The target was an ArsR family transcriptional regulator from a Thermoprotei archaeon, possibly a single domain of it: MSEEYSRLVGNIALREIINSLKSGEKTVNAIVEDLKKVSPSGITPLAVELYLWLLQQKGYVQAKGSGPNATYTITDKWKELESKAAK

The starting binder was a nanobody (VHH): QVQLQESGGGLVQPGGSLRLSCAASGSTFNIPIMGWYRQAPGKQREQVATISRGGIAEYADSVKGRFTISRDNAKNTVYLQMNSLKPEDTAVYYCNALVYVDLLGFKDSWGQGTQVTVSS

Folding the sequences together gives this model.
Amino acid sequence: MSEEYSRLVGNIALREIINSLKSGEKTVNAIVEDLKKVSPSGITPLAVELYLWLLQQKGYVQAKGSGPNATYTITDKWKELESKAAK
Amino acid sequence: QVQLQESGGGLVQPGGSLRLSCAASGSTFNIPIMGWYRQAPGKQREQVATISRGGIAEYADSVKGRFTISRDNAKNTVYLQMNSLKPEDTAVYYCNALVYVDLLGFKDSWGQGTQVTVSS
């Protein structure tokens, strides 16, 4: 039921990427900058892109464009998953 | 399953160049990261370079400025252009693919390796 939600948000990098995207559409580099604010050791752009790719495969994030300027947004599928977990 | 086939290794003089290639076959649409690792005798396998589907690359400090990784997603092939080769680059070079499996997991797939020897 909420097990998938709990697993995703239990991963600190996934949780913080999702939190970064809650404020709107962002590039990989913009997400990296947000994550530096919560983890001074940081996360690499490659790691961020890997986690974004994972979230895309599950339908929780979608990309617009391609390459280094591609932007990412949270989907309605994620919002529904998060809403169900609040019950 | 993903299978990886390396090519391009060999013997080269210091200062020379080689270009490694690695073609992935099988269920290849689930490969977000490809890369190259190397292992010299008596040493642990180390990352040389990795690249995402989007073209974001990372390099070991020891090869920065000399090696370039690139990826052709349509051919599921990763390349390593190695310039200004040094004797310390001598190693078996392994192709790696990080393959998405079901759930929240990834699994490494490895090639058999190709020998690079830098010697006068």

Numbering here is sequential along each chain and follows no antibody scheme. Every structure and every verdict on binding came from computation, not experiment.

The site was largely helical. At one end, the binder's CDR2 surrounded target Glu49: Ser52 and the backbone of Gly54 hydrogen-bonded to it, and Ile56 lay against it. Nearby, binder Glu58 hydrogen-bonded to target Thr44. Farther along, the target offered a hydrophobic strip of Leu46, Leu50, Trp53 and Leu54, covered by Pro32 and Ile33 from CDR1 and by Leu98, Tyr100 and Phe106 from CDR3. Each step applied swaps to the best binder so far, called the parent.

The first step swapped Ile51 to Pro and Ile56 to Leu, and the variant ranked worse. In the parent, Ile51 had only grazed target Leu46, while Ile56 rested on target Val28, Pro45, Leu46 and Glu49. The variant could not be placed reliably on the target. Proline may have distorted the start of CDR2, but the two swaps were not separated.

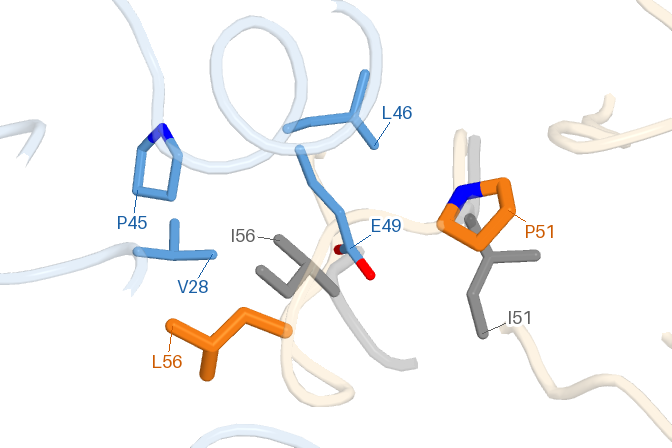
Ile51 to Pro and Ile56 to Leu, overlaid on the parent's pose, with old side chains gray, new ones orange, and target Val28, Pro45, Leu46 and Glu49 blue. In every panel, a dashed line is a polar contact in that particular model; the text goes by what most predictions agree on, which may be fewer bonds.

Swapping Pro32 to Lys and Phe106 to Tyr also ranked worse. Pro32 had covered target Leu50 and Trp53, and Phe106 had covered target Leu50 and Leu54. No dependable binding arrangement emerged. Both swaps brought polar groups toward the hydrophobic strip, and either could have been responsible.

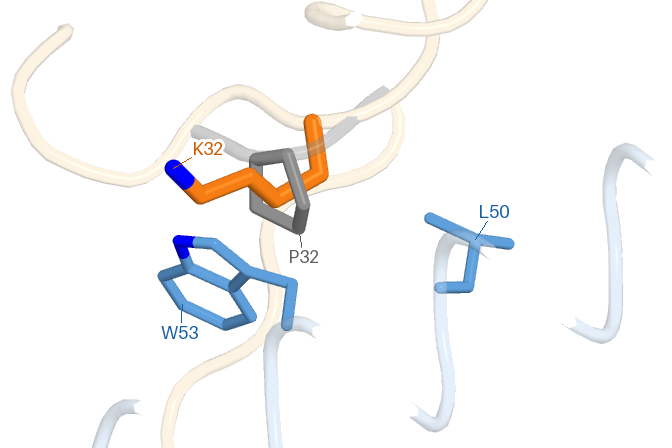
Pro32 to Lys, beside target Leu50 and Trp53.

Ser52 to Glu, made alone, ranked worse. The serine had hydrogen-bonded to target Glu49, whereas the variant had no clear pose. A longer, negatively charged side chain probably crowded and repelled the target's carboxylate.

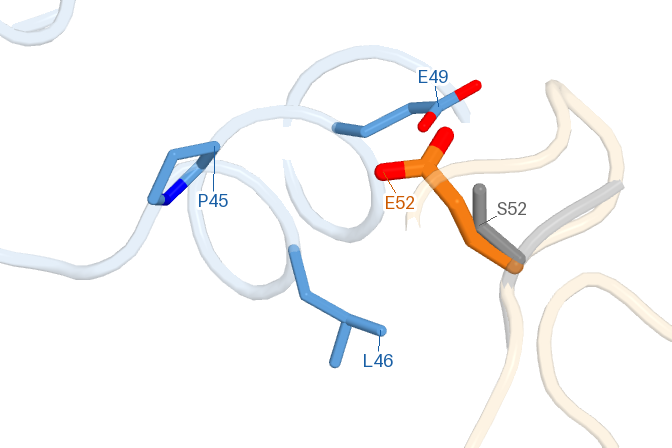
Ser52 to Glu, overlaid on the parent's pose, with target Pro45, Leu46 and Glu49.

With Ile56 to Arg and Ala57 to Thr, the design ranked about the same. Arg56 kept the contacts with target Val28, Pro45 and Leu46 and formed a salt bridge with Glu49. Binder Thr57 brushed target Leu46, where alanine had made no steady contact. However, binder Gly54 lost its backbone hydrogen bond to target Glu49, which may have offset the salt bridge. Neither swap was kept.

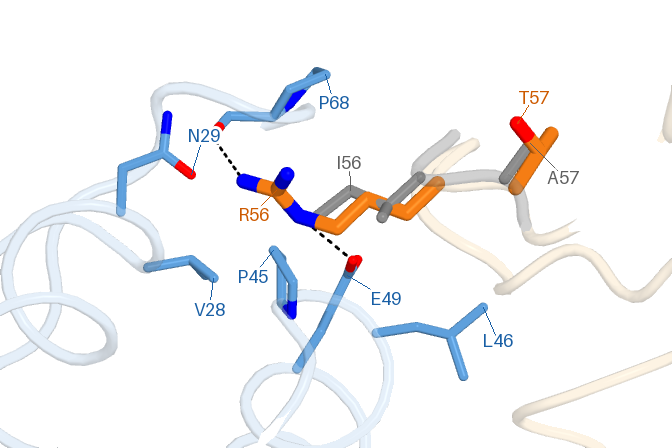
Ile56 to Arg and Ala57 to Thr, with target Val28, Asn29, Pro45, Leu46, Glu49 and Pro68.

Pairing Ile56 to Leu with Tyr100 to Trp left the rank essentially unchanged. Trp100 kept tyrosine's contacts with target Trp53 and Leu54 and added Gln57 and Lys58, while binder Leu103 gained target Glu4. Against this, Leu56 missed target Val28, and the binder's Gly54 hydrogen bond disappeared again. Gains and losses may have cancelled, and the starting design remained the parent.

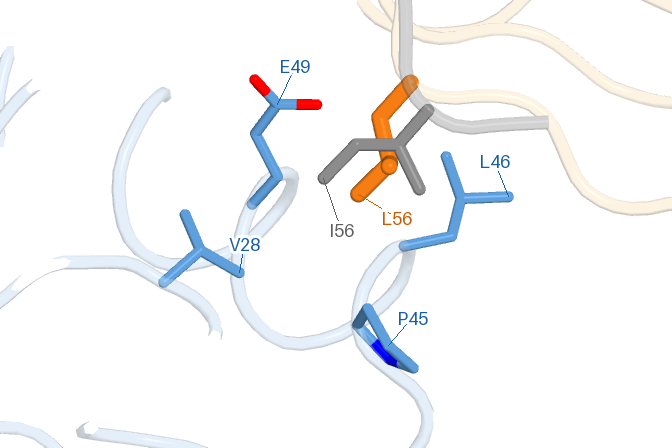
Ile56 to Leu, with target Val28, Pro45, Leu46 and Glu49.

Next, Glu58 to Ser ranked worse. The glutamate had hydrogen-bonded to target Thr44 and lain against both Thr44 and Leu46. Serine was probably too short to do the same, and the variant's placement was uncertain.

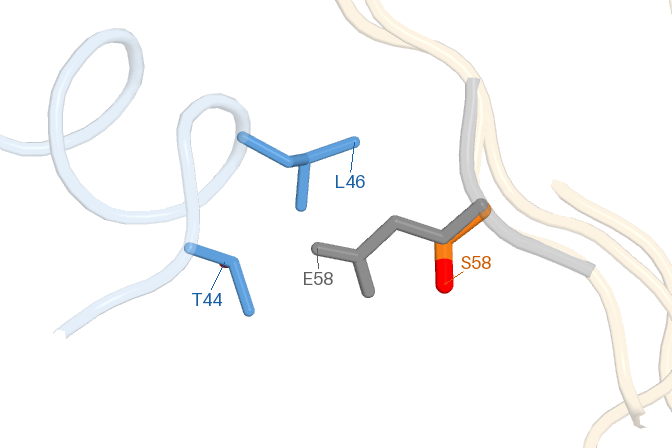
Glu58 to Ser, overlaid on the parent's pose, with target Thr44 and Leu46.

Tyr100 to Trp on its own ranked far better and became the parent. The larger ring again extended from target Trp53 and Leu54 to Gln57 and Lys58, whose side-chain methylene groups can lie against an aromatic face. Binder Leu103 again reached target Glu4, and this time CDR2 kept its contacts. The comparison implied that Ile56 to Leu had earlier masked the benefit of tryptophan.

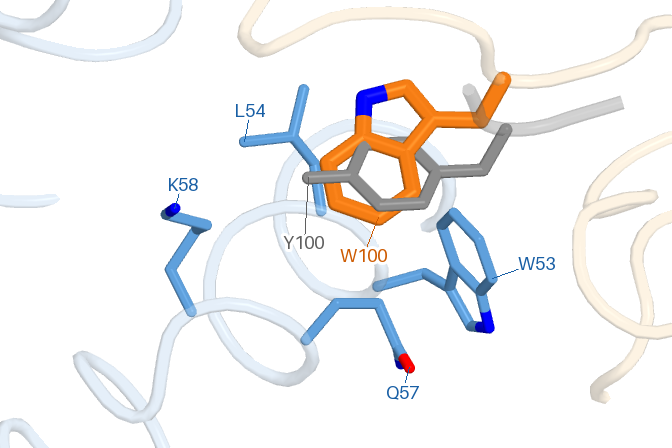
Tyr100 to Trp, with target Trp53, Leu54, Gln57 and Lys58.

Against this new parent, Phe29 to Ser ranked far worse. This CDR1 phenylalanine had only skimmed target Trp53, so its contacts did not explain why the variant lacked a reliable pose. Its ring may instead have supported the loop from within.

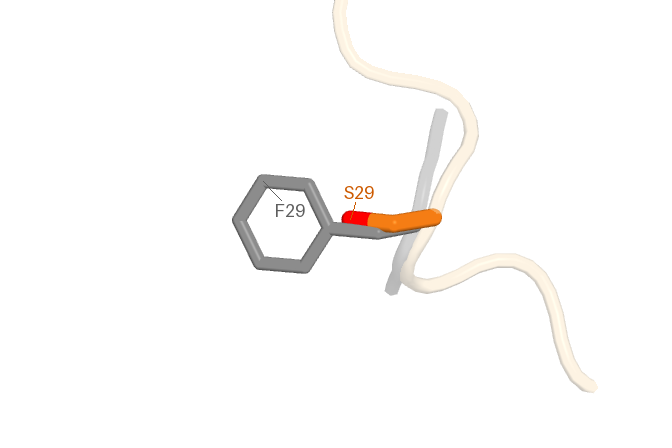
Phe29 to Ser, with no target residue near enough to be drawn.

The swap of Leu104 to Thr likewise ranked far worse. In CDR3, Leu104 had lightly touched target Arg7, Leu8, Asn11, Leu14 and Leu54, and threonine retained all but Asn11. So small a change hardly accounted for the drop, although a shorter, polar side chain may have shielded the target's leucines less well.

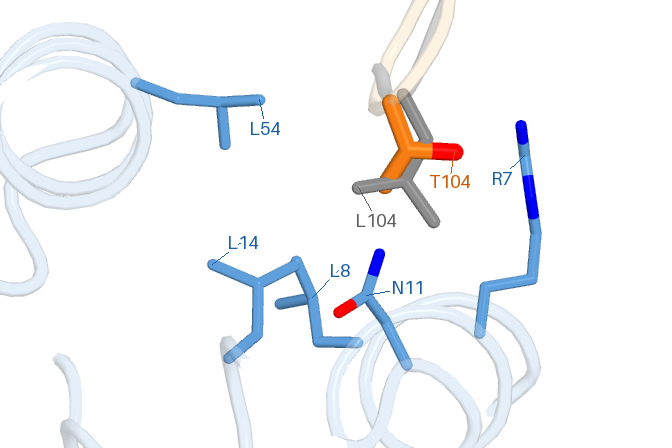
Leu104 to Thr, with target Arg7, Leu8, Asn11, Leu14 and Leu54.

When Ile56 was swapped to Val, the design ranked far worse. Isoleucine had spanned target Val28, Pro45, Leu46 and Glu49; with one carbon fewer, no convincing complex was predicted. Together with the leucine result, this suggested that both reach and shape mattered here, beyond hydrophobicity.

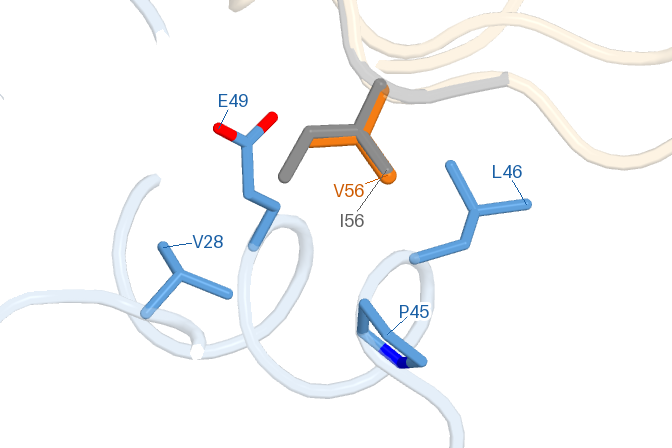
Ile56 to Val, with target Val28, Pro45, Leu46 and Glu49.

Trp100 to Ile ranked far worse too. The indole had stretched across target Trp53, Leu54, Gln57 and Lys58, and the variant found no settled position. A compact, branched side chain presumably could not replace that broad, flat surface.

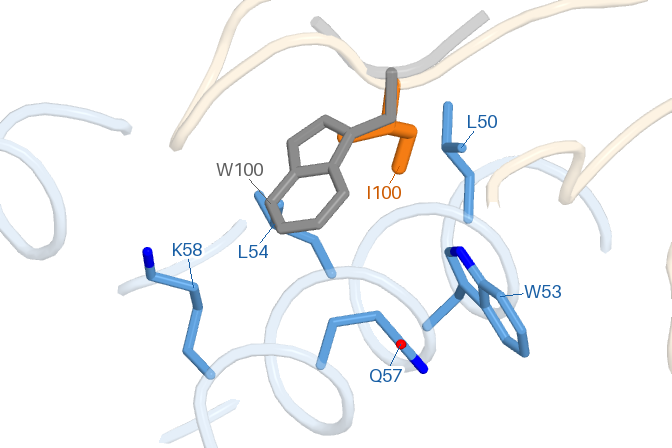
Trp100 to Ile, with target Leu50, Trp53, Leu54, Gln57 and Lys58.

A double swap in CDR3, Leu98 to Phe and Leu103 to Gln, ranked far worse. Leu98 had sat on target Leu50, and Leu103 among target Glu4, Arg7, Leu8 and Lys58. The variant's pose was unreliable. Extra bulk at 98, extra polarity at 103, or both could have been the cause.

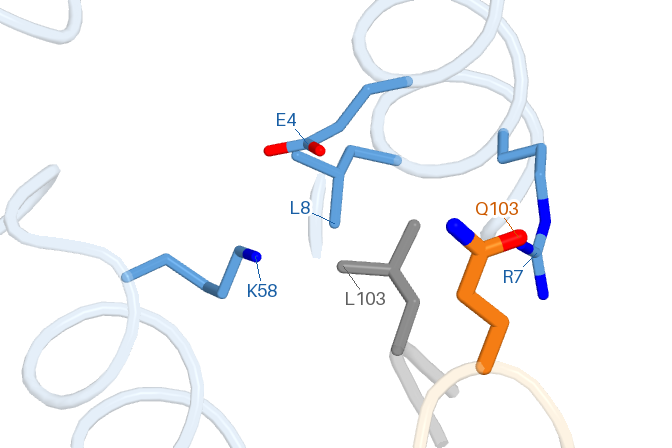
Leu103 to Gln, overlaid on the parent's pose, with target Glu4, Arg7, Leu8 and Lys58.

Asn30 to Arg together with Gly54 to Ala ranked better, and both were carried forward. In CDR1, Arg30 only grazed target Trp53, as asparagine had. Ala54 exchanged glycine's backbone hydrogen bond for packing against target Glu49 and Gly67. Binder Ser52 also lost its hydrogen bond to target Glu49, and binder Trp100 no longer packed against target Leu54. The added methyl group may have improved the fit, but neither swap could be credited alone.

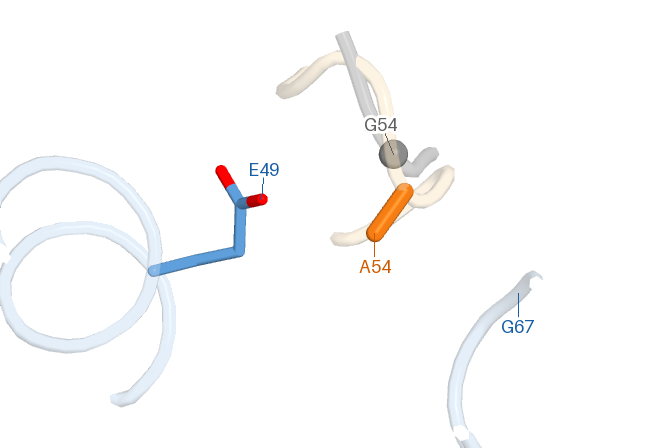
Gly54 to Ala, with target Glu49 and Gly67.

The following step, Leu98 to Met with Leu103 to His, ranked far worse. The leucines had still met target Leu50 and the patch of Glu4, Arg7, Leu8 and Lys58, respectively, and without them no trustworthy pose was found. Leucine's nonpolar shape seemed to matter at one or both positions.

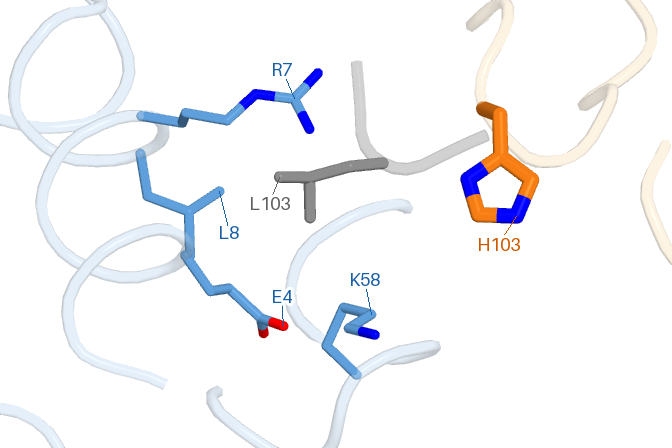
Leu103 to His, overlaid on the parent's pose, with target Glu4, Arg7, Leu8 and Lys58.

Returning Trp100 to Tyr ranked worse. Tyrosine kept target Trp53 and regained Leu54 but gave up Gln57 and Lys58, while binder Leu103 lost target Glu4, Leu8 and Lys58. New packing by binder Glu58 on target Thr44, and by binder Leu104 on target Arg7 and Leu14, did not compensate. Tryptophan thus appeared to help seat Leu103 as well as make its own contacts.

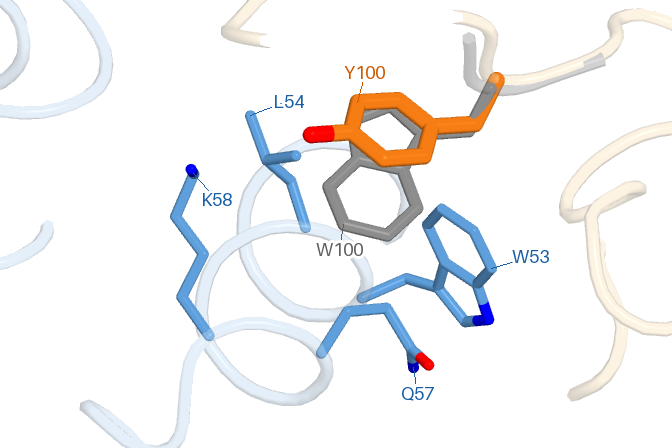
Trp100 to Tyr, with target Trp53, Leu54, Gln57 and Lys58.

Ser52 to Gly ranked better and was kept. In this parent, the serine had leaned on target Glu49 without hydrogen-bonding to it. Glycine made only faint contact with target Leu46 and Glu49, but the backbones of binder Arg53 and Ala54 both gained hydrogen bonds to Glu49. Removing the side chain probably let the loop close around the carboxylate.

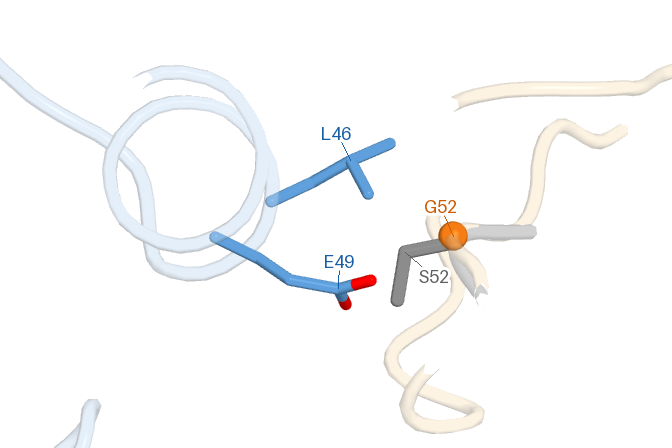
Ser52 to Gly, with target Leu46 and Glu49.

The best design therefore carried Asn30 to Arg, Ser52 to Gly, Gly54 to Ala and Tyr100 to Trp. It ranked far better than the start, and its interface was predicted with confidence.

Its sequence was: QVQLQESGGGLVQPGGSLRLSCAASGSTFRIPIMGWYRQAPGKQREQVATIGRAGIAEYADSVKGRFTISRDNAKNTVYLQMNSLKPEDTAVYYCNALVWVDLLGFKDSWGQGTQVTVSS

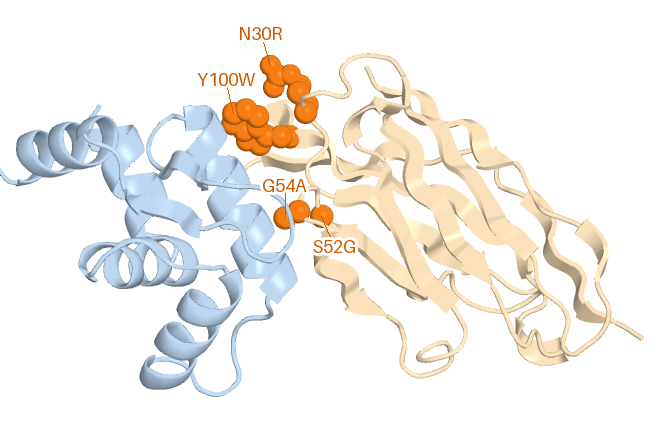
The whole final complex, with the target pale blue, the binder pale orange, and side chains that differ from the start as orange spheres.

For this target, the predictions favored a binder that covered the hydrophobic strip with nonpolar side chains, here Pro32, Ile33, Leu98 and Phe106. They preferred tryptophan at binder position 100, lying across target Trp53, Gln57 and Lys58, with the binder's leucines at 103 and 104 facing the target's N-terminal helical region. In CDR2, they favored small residues at 52 and 54, with backbone hydrogen bonds to target Glu49, along with isoleucine at 56 and a glutamate at 58 that reached target Thr44.

The predictions disfavored an acid at binder position 52 and the smaller side chains tried at 29, 56, 58, 100 and 104, even where the original hardly met the target. Proline at 51, more polar residues at 32, 103 and 106, and replacements for Leu98 also looked best avoided, although that evidence came only from paired swaps.